Researcher: The target is a Mor transcription activator domain-containing protein from Helicobacter: MRGVLKEICESYKEGMSWEKICKKYGGVNIYVPKVIPSVREQILEEYNGYNKVFLAHKYNLSVRSVEKIVREWNRNSLS

The starting antibody Fv, numbered sequentially along its heavy (H:) and light (L:) chains, is: VH: QVQLVQSGAEVKKPGSSVKVSCKASGYTFTRFAHNWVRQAPGQGLEWMGRVILYFDRLDYAEKFKKRVTITADKSTSTAYMELSSLRSEDTAVYYCARSQLLLNPFDYWGQGTLVTVSS VL: EIVLTQSPDFQSVTPKEKVTITCSANSAVDLIYWYQQKPDQSPKLWVHGNTNLASGVPSRFSGSGSGTDFTLTINSLEAEDAATYYCHHIDLYSATFGGGTKVEIK

Predicted complex (target, then binder):
Amino acid sequence: MRGVLKEICESYKEGMSWEKICKKYGGVNIYVPKVIPSVREQILEEYNGYNKVFLAHKYNLSVRSVEKIVREWNRNSLS
Amino acid sequence: QVQLVQSGAEVKKPGSSVKVSCKASGYTFTRFAHNWVRQAPGQGLEWMGRVILYFDRLDYAEKFKKRVTITADKSTSTAYMELSSLRSEDTAVYYCARSQLLLNPFDYWGQGTLVTVSS
Amino acid sequence: EIVLTQSPDFQSVTPKEKVTITCSANSAVDLIYWYQQKPDQSPKLWVHGNTNLASGVPSRFSGSGSGTDFTLTINSLEAEDAATYYCHHIDLYSATFGGGTKVEIK
């Protein structure tokens, strides 16, 4: 359920008041992760097939490193 | 041969719930996202949410997030979508569709499940 | 939130004529996908990454565009191309479809 915490944080950053946040999300148990996802996992979640250069710059990696992450994922997803 | 096979048509009364299943075969189930999309008679496609077990990740469309629950069972390679508090406006064909990762296109679709909600 | 507006909603076109379908986003997006859906069938991935035809899609189809404006073109309409076409955008927390464009043979 990692999406609810992030949704609350994004809503606050976009100007949603505390009162509105409580009305929308109140009474929900949320999980706050003890560790953030690895850069590898973040790249995989954001990869769209055409943005490896953008992701390399965003995460301060070489394009080749991003390509390797994606190739290894694709290799392990083949049945 | 990639395949997504959905459960059969259902007729429901307003206020009840429906749970649609989508059994996957021919690929590593946990490494693909499974999306739910509905289509009311004569209408367009409407995304409801997705799950990808590898990342322990669920996303719901704002419109449905209070009424929809998406789950997946890796032991049976089956994704589920449950919609509660049904109304007549929920009459639609419900599709499951897979994508490699979150931002990838929906390359294989189930056959669809007609859910009819009538008084 | 991204909203995709397709135009036209419907067109009836003489065989062998050119079909143009547009998809406009309310703000710039990197990628759009296109799907074909025939009556009583599931949608099929038709074009990915704005311009790349999915496997088995005839070369008379082409996708183009960038930013906010995207186009699916059928250079010479065939009978089997009669269908509804949807554009699609996916972001990190949601996904959205255009309203669809129904294409019929005149």

Modeller: All structures and outcomes here are computed, and none has been checked by experiment.

Researcher: Does H:F55->L enhance predicted binding?

Modeller: No, it reduces it. In CDR-H2, the phenyl ring lies against the target's E41, L44, E45 and W73. Leucine reaches only E45, so it is probably too small to cover this helical surface.

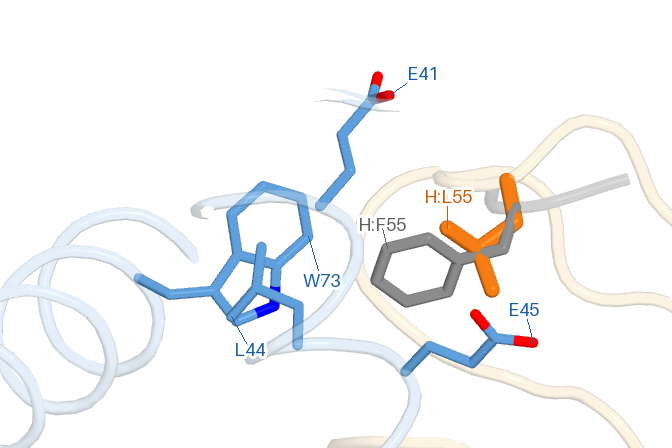
H:F55->L beside E41, L44, E45 and W73, with the old side chain gray, the new one orange and target residues blue. These views use one predicted model apiece and draw its polar contacts as dashes; the discussion ignores those that don't recur across predictions.

Researcher: Would H:L103->G bind less well than the template?

Modeller: Yes, less well in the prediction. This CDR-H3 leucine rests on the target's E46 and N48, whereas glycine only grazes N48. H:N104 picks up contacts nearby, but apparently cannot replace the missing side chain.

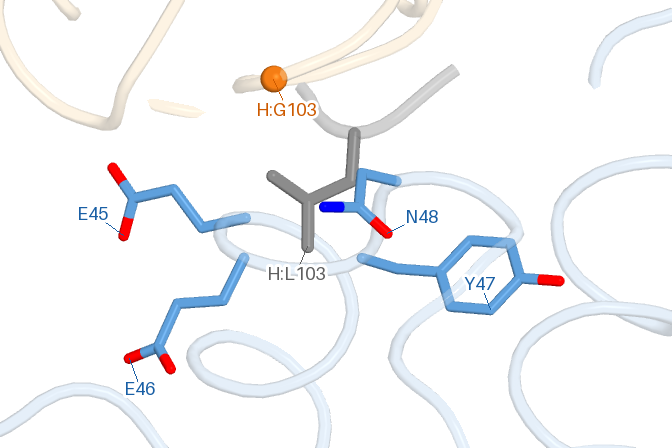
H:L103->G with target residues E45 to N48.

Researcher: Is H:Y54->L a stronger binder?

Modeller: No, it is predicted to be far weaker. The CDR-H2 tyrosine sits against the target's W73, and with leucine the complex has no reliable placement. Contact between the aromatic rings may help anchor it.

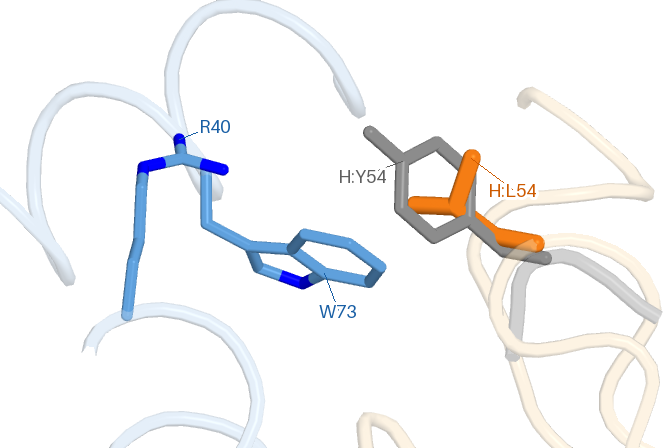
H:Y54->L with target R40 and W73.

Researcher: What happens to binding with L:Y33->T?

Modeller: Predicted binding stays about level. This CDR-L1 tyrosine only brushes the target's N48, so little seems lost when threonine makes no lasting contact.

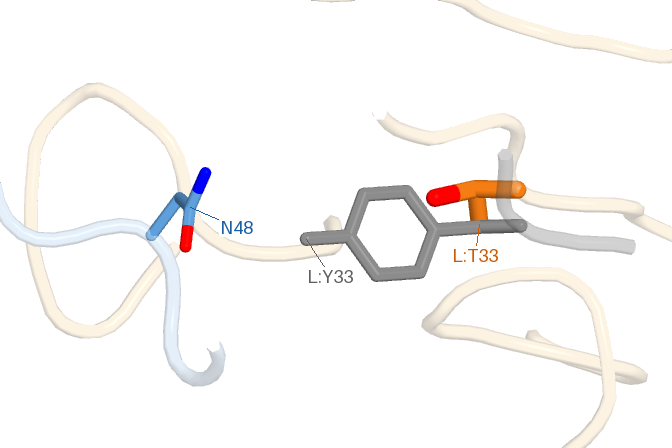
L:Y33->T with target N48.

Researcher: Is complex formation favoured or disfavoured by H:L103->F?

Modeller: Disfavoured, in the model. Leucine's fit against the target's E46 and N48 gives way to an uncertain pose. Since glycine also does worse, this site seems to suit a medium-sized side chain.

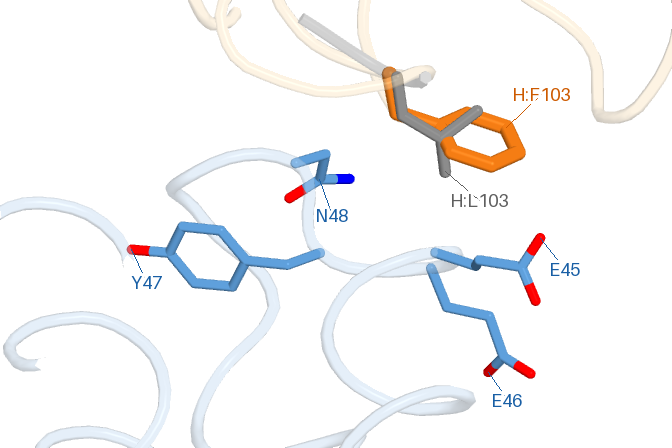
H:L103->F with target residues E45 to N48.

Researcher: Does L:G49->P represent an improvement?

Modeller: Yes, a predicted improvement, and it becomes the template. Glycine in CDR-L2 hardly reaches the target's Y50, while proline presses against it. That added surface, perhaps with a stiffer loop, appears to outweigh losing the hydrogen bond from L:H48 to Y50.

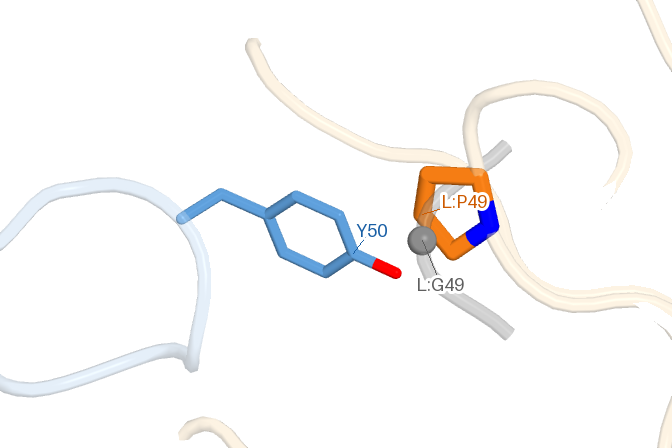
L:G49->P with target Y50.

Researcher: Does H:L102->N enhance binding?

Modeller: No, it reduces computed binding. The CDR-H3 leucine leans on the target's E45, and asparagine hydrogen-bonds to that residue's backbone instead. A polar group must shed water to make such a bond, which may be a poor exchange for nonpolar contact.

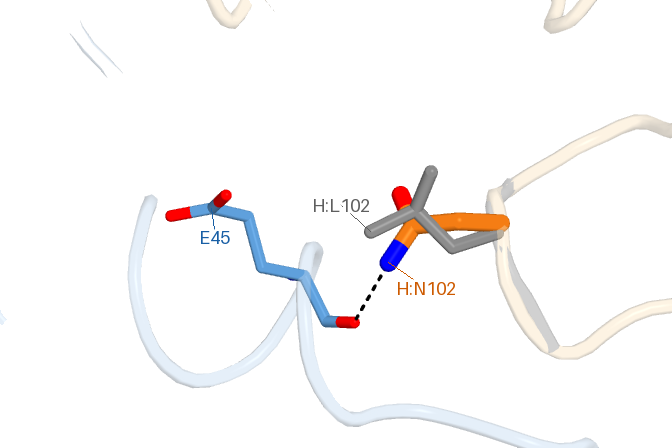
H:L102->N with target E45, the old binder overlaid on the new pose.

Researcher: Would H:T28->V bind less well than the template?

Modeller: No, it is expected to bind better, and it is carried forward. In CDR-H1, both residues touch the target's S77 and share a backbone-to-backbone hydrogen bond with it. Valine gives up threonine's side-chain bond but adds contact with the target's L78, plausibly a better match for a methyl group. L:Y33 also gains a bond to the target's N48 backbone.

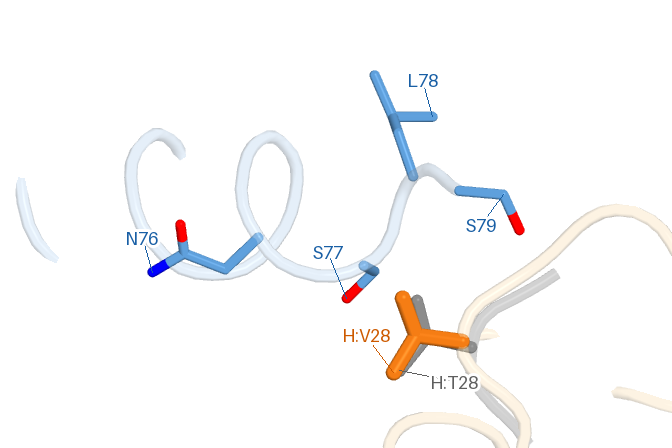
H:T28->V with target residues N76 to S79.

Researcher: Is L:P49->A a stronger binder?

Modeller: No, it is modelled as weaker. Alanine still meets the target's Y50, but L:Y33 loses its bond to N48 and H:Q100 its contact with W73. With both glycine and alanine behind proline, the ring's shape or rigidity may be what counts.

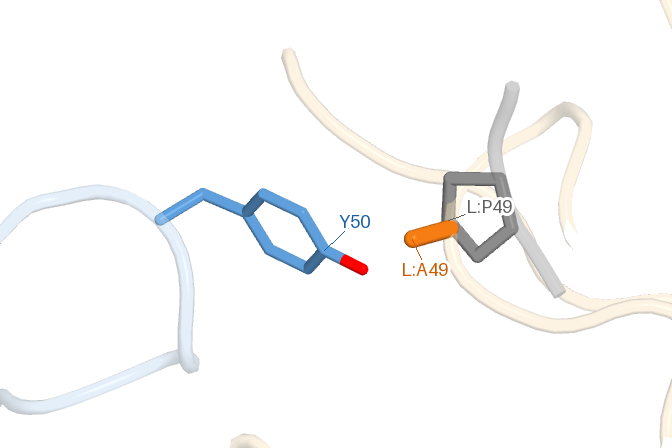
L:P49->A with target Y50, the old binder overlaid on the new pose.

Researcher: What happens with H:Q100->L + H:N104->L?

Modeller: Predicted binding increases, and both edits enter the template. H:L100 loses glutamine's hydrogen bond to the target's S77, but stays against W73 and bonds to it through the backbone. H:L104 settles onto the target's Y47 and N48, which asparagine only skimmed, and H:L103 also reaches Y47. More nonpolar cover from CDR-H3 probably helps, though neither edit can be credited alone.

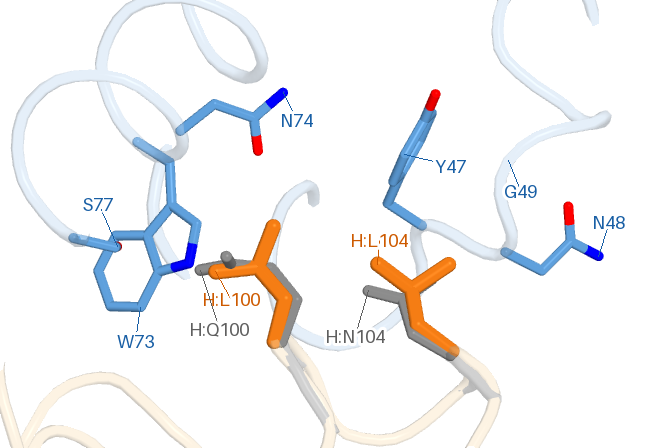
H:Q100->L + H:N104->L with target Y47, N48, G49, W73, N74 and S77, the old binder overlaid on the new pose.

Researcher: Is complex formation favoured or disfavoured by H:R31->Q + L:H48->M?

Modeller: Neither; the prediction hardly moves. In CDR-H1, glutamine keeps arginine's contacts with the target's W73, N76 and S77, adds a bond to the W73 backbone and removes a positive charge near the target's R40. Framework position L:48 only grazes Y50 either way. The pair is not kept.

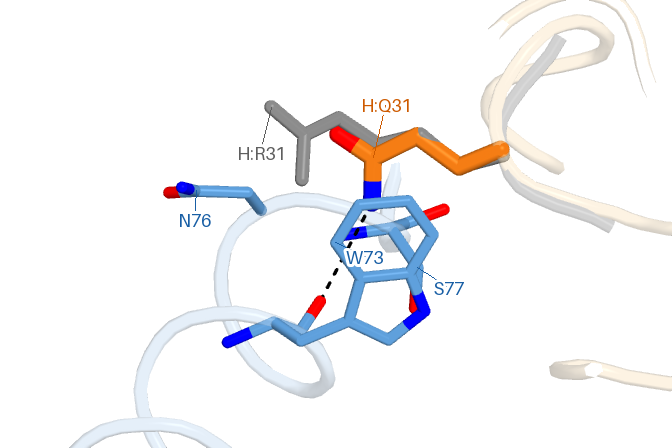
H:R31->Q with target W73, N76 and S77.

Researcher: Does H:F32->W represent an improvement?

Modeller: No, modelled binding is neither better nor worse. Both rings lie against the target's S77 from CDR-H1. Tryptophan adds a hydrogen bond to its backbone without evident benefit, so phenylalanine stays.

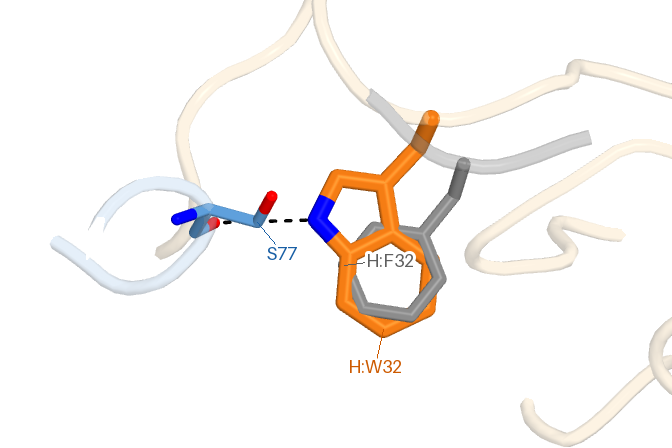
H:F32->W with target S77.

Researcher: Does H:D56->E enhance binding?

Modeller: No, predicted binding is essentially unaltered. The CDR-H2 aspartate is barely within reach of the target's R2, and the longer glutamate finds no steady partner.

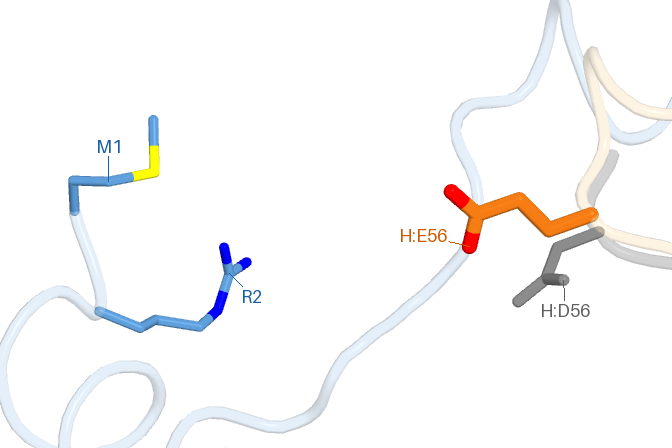
H:D56->E with target M1 and R2.

Researcher: Would H:L101->I + H:L102->F bind less well than the template?

Modeller: Yes, far less well by prediction. Isoleucine still meets the target's L44, Y47 and W73, and phenylalanine still meets E45, while H:L100 loses its backbone bond to W73. Those contacts hardly explain so large a drop. Altered branching or bulk may strain CDR-H3, but either edit could be responsible.

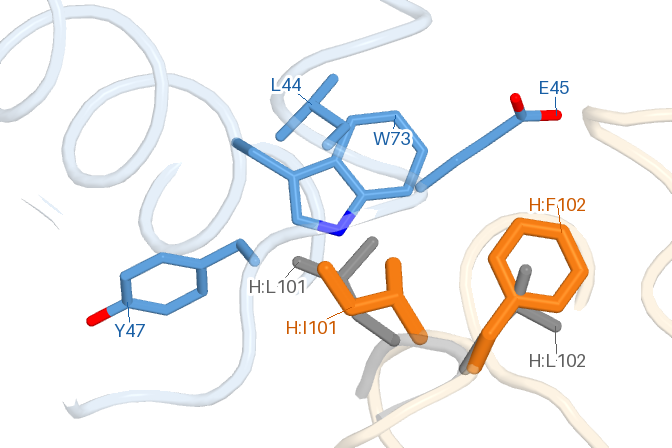
H:L101->I + H:L102->F with target L44, E45, Y47 and W73.

Researcher: Is H:R31->D a stronger binder?

Modeller: No, it is computed to be much weaker. Arginine spans the target's W73, N76 and S77, and aspartate leaves no dependable pose, despite removing the like-charge pairing with R40. Glutamine is tolerated in its paired edit, so the problem may be aspartate's shortness or negative charge.

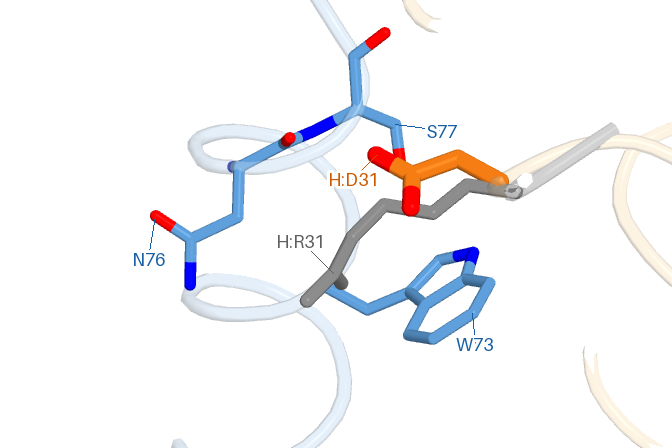
H:R31->D with target W73, N76 and S77, the variant overlaid on the earlier pose.

Researcher: What happens with H:I52->F?

Modeller: Predicted binding increases, making this the template. Isoleucine in CDR-H2 has no stable target contact, while phenylalanine reaches W73, probably filling space beside its ring. H:R31 also gains hydrogen bonds to the target's N76 backbone and S77, and H:Y54 gains one to E41.

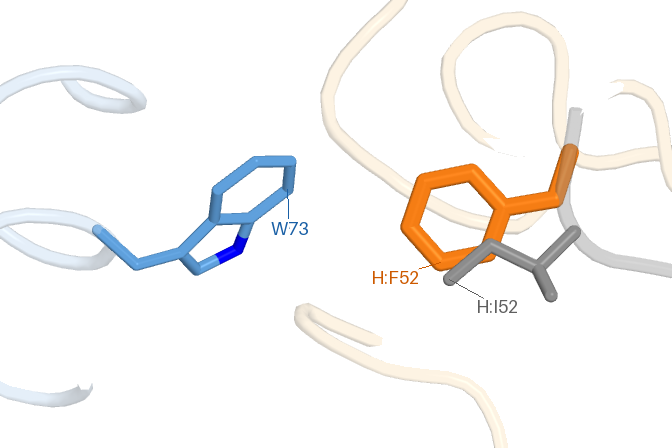
H:I52->F with target W73.

Researcher: Is complex formation favoured or disfavoured by L:Y93->E?

Modeller: Neither, as modelled. This CDR-L3 tyrosine only skims the target's G3 and V4, and glutamate holds no contact, suggesting that the position is peripheral.

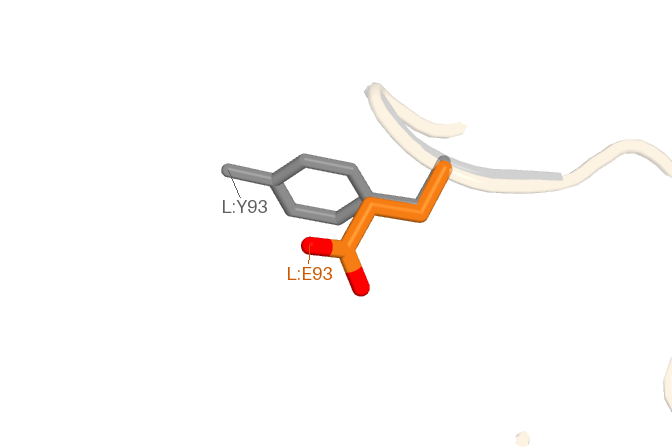
L:Y93->E, with no target residue close enough to draw and the old binder overlaid on the new pose.

Researcher: Does H:L104->S represent an improvement?

Modeller: No, a predicted regression. Serine gives up leucine's hold on the target's Y47 and N48, and H:L100 loses contact with N74. This supports a role for leucine's nonpolar bulk at H:104.

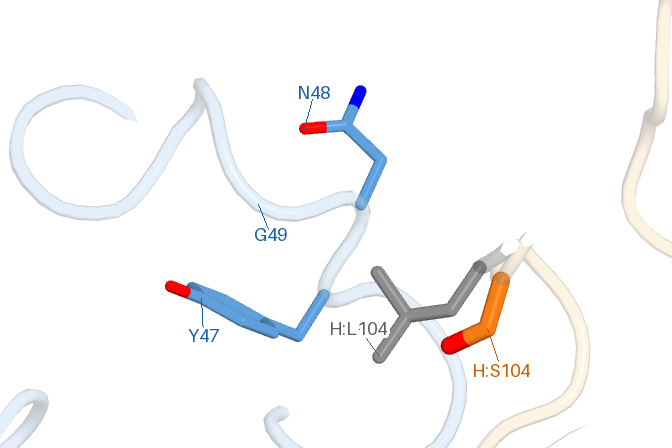
H:L104->S with target Y47, N48 and G49.

Researcher: Which design is best overall?

Modeller: The one carrying H:T28->V + H:I52->F + H:Q100->L + H:N104->L + L:G49->P. It is predicted to bind far better than the start, with a confidently modelled interface: VH: QVQLVQSGAEVKKPGSSVKVSCKASGYVFTRFAHNWVRQAPGQGLEWMGRVFLYFDRLDYAEKFKKRVTITADKSTSTAYMELSSLRSEDTAVYYCARSLLLLLPFDYWGQGTLVTVSS VL: EIVLTQSPDFQSVTPKEKVTITCSANSAVDLIYWYQQKPDQSPKLWVHPNTNLASGVPSRFSGSGSGTDFTLTINSLEAEDAATYYCHHIDLYSATFGGGTKVEIK

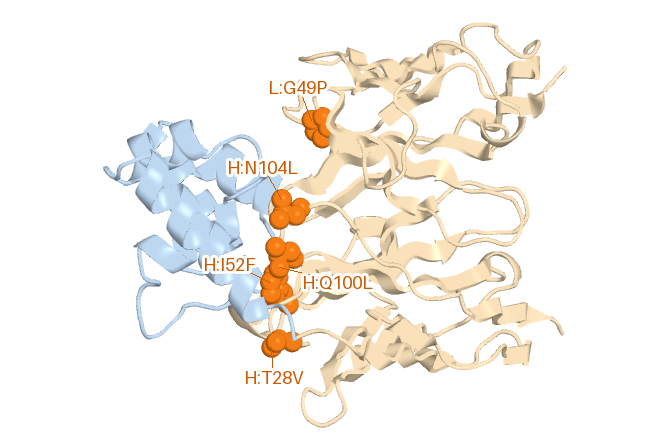
The final complex, with the target pale blue, the binder pale orange and side chains that differ from the start as orange spheres.

Researcher: What does this target want from a binder?

Modeller: The predictions favour surrounding its W73 with aromatic rings at H:52, H:54 and H:55, the last also covering E41, L44 and E45. They favour leucines from H:100 to H:104, against W73 and the stretch from L44 to N48. At the edges, they prefer proline at L:49 against Y50, valine at H:28 beside S77, and a long polar side chain at H:31. L:33, L:93 and H:56 tolerate the substitutions tried.

They argue against shrinking H:Y54 or H:F55 to leucine, placing aspartate at H:31, or combining isoleucine at H:101 with phenylalanine at H:102. Glycine or phenylalanine at H:103, and small polar residues at H:102 or H:104, are also disfavoured. Here, well-fitted nonpolar contact generally does more for predicted binding than an extra hydrogen bond.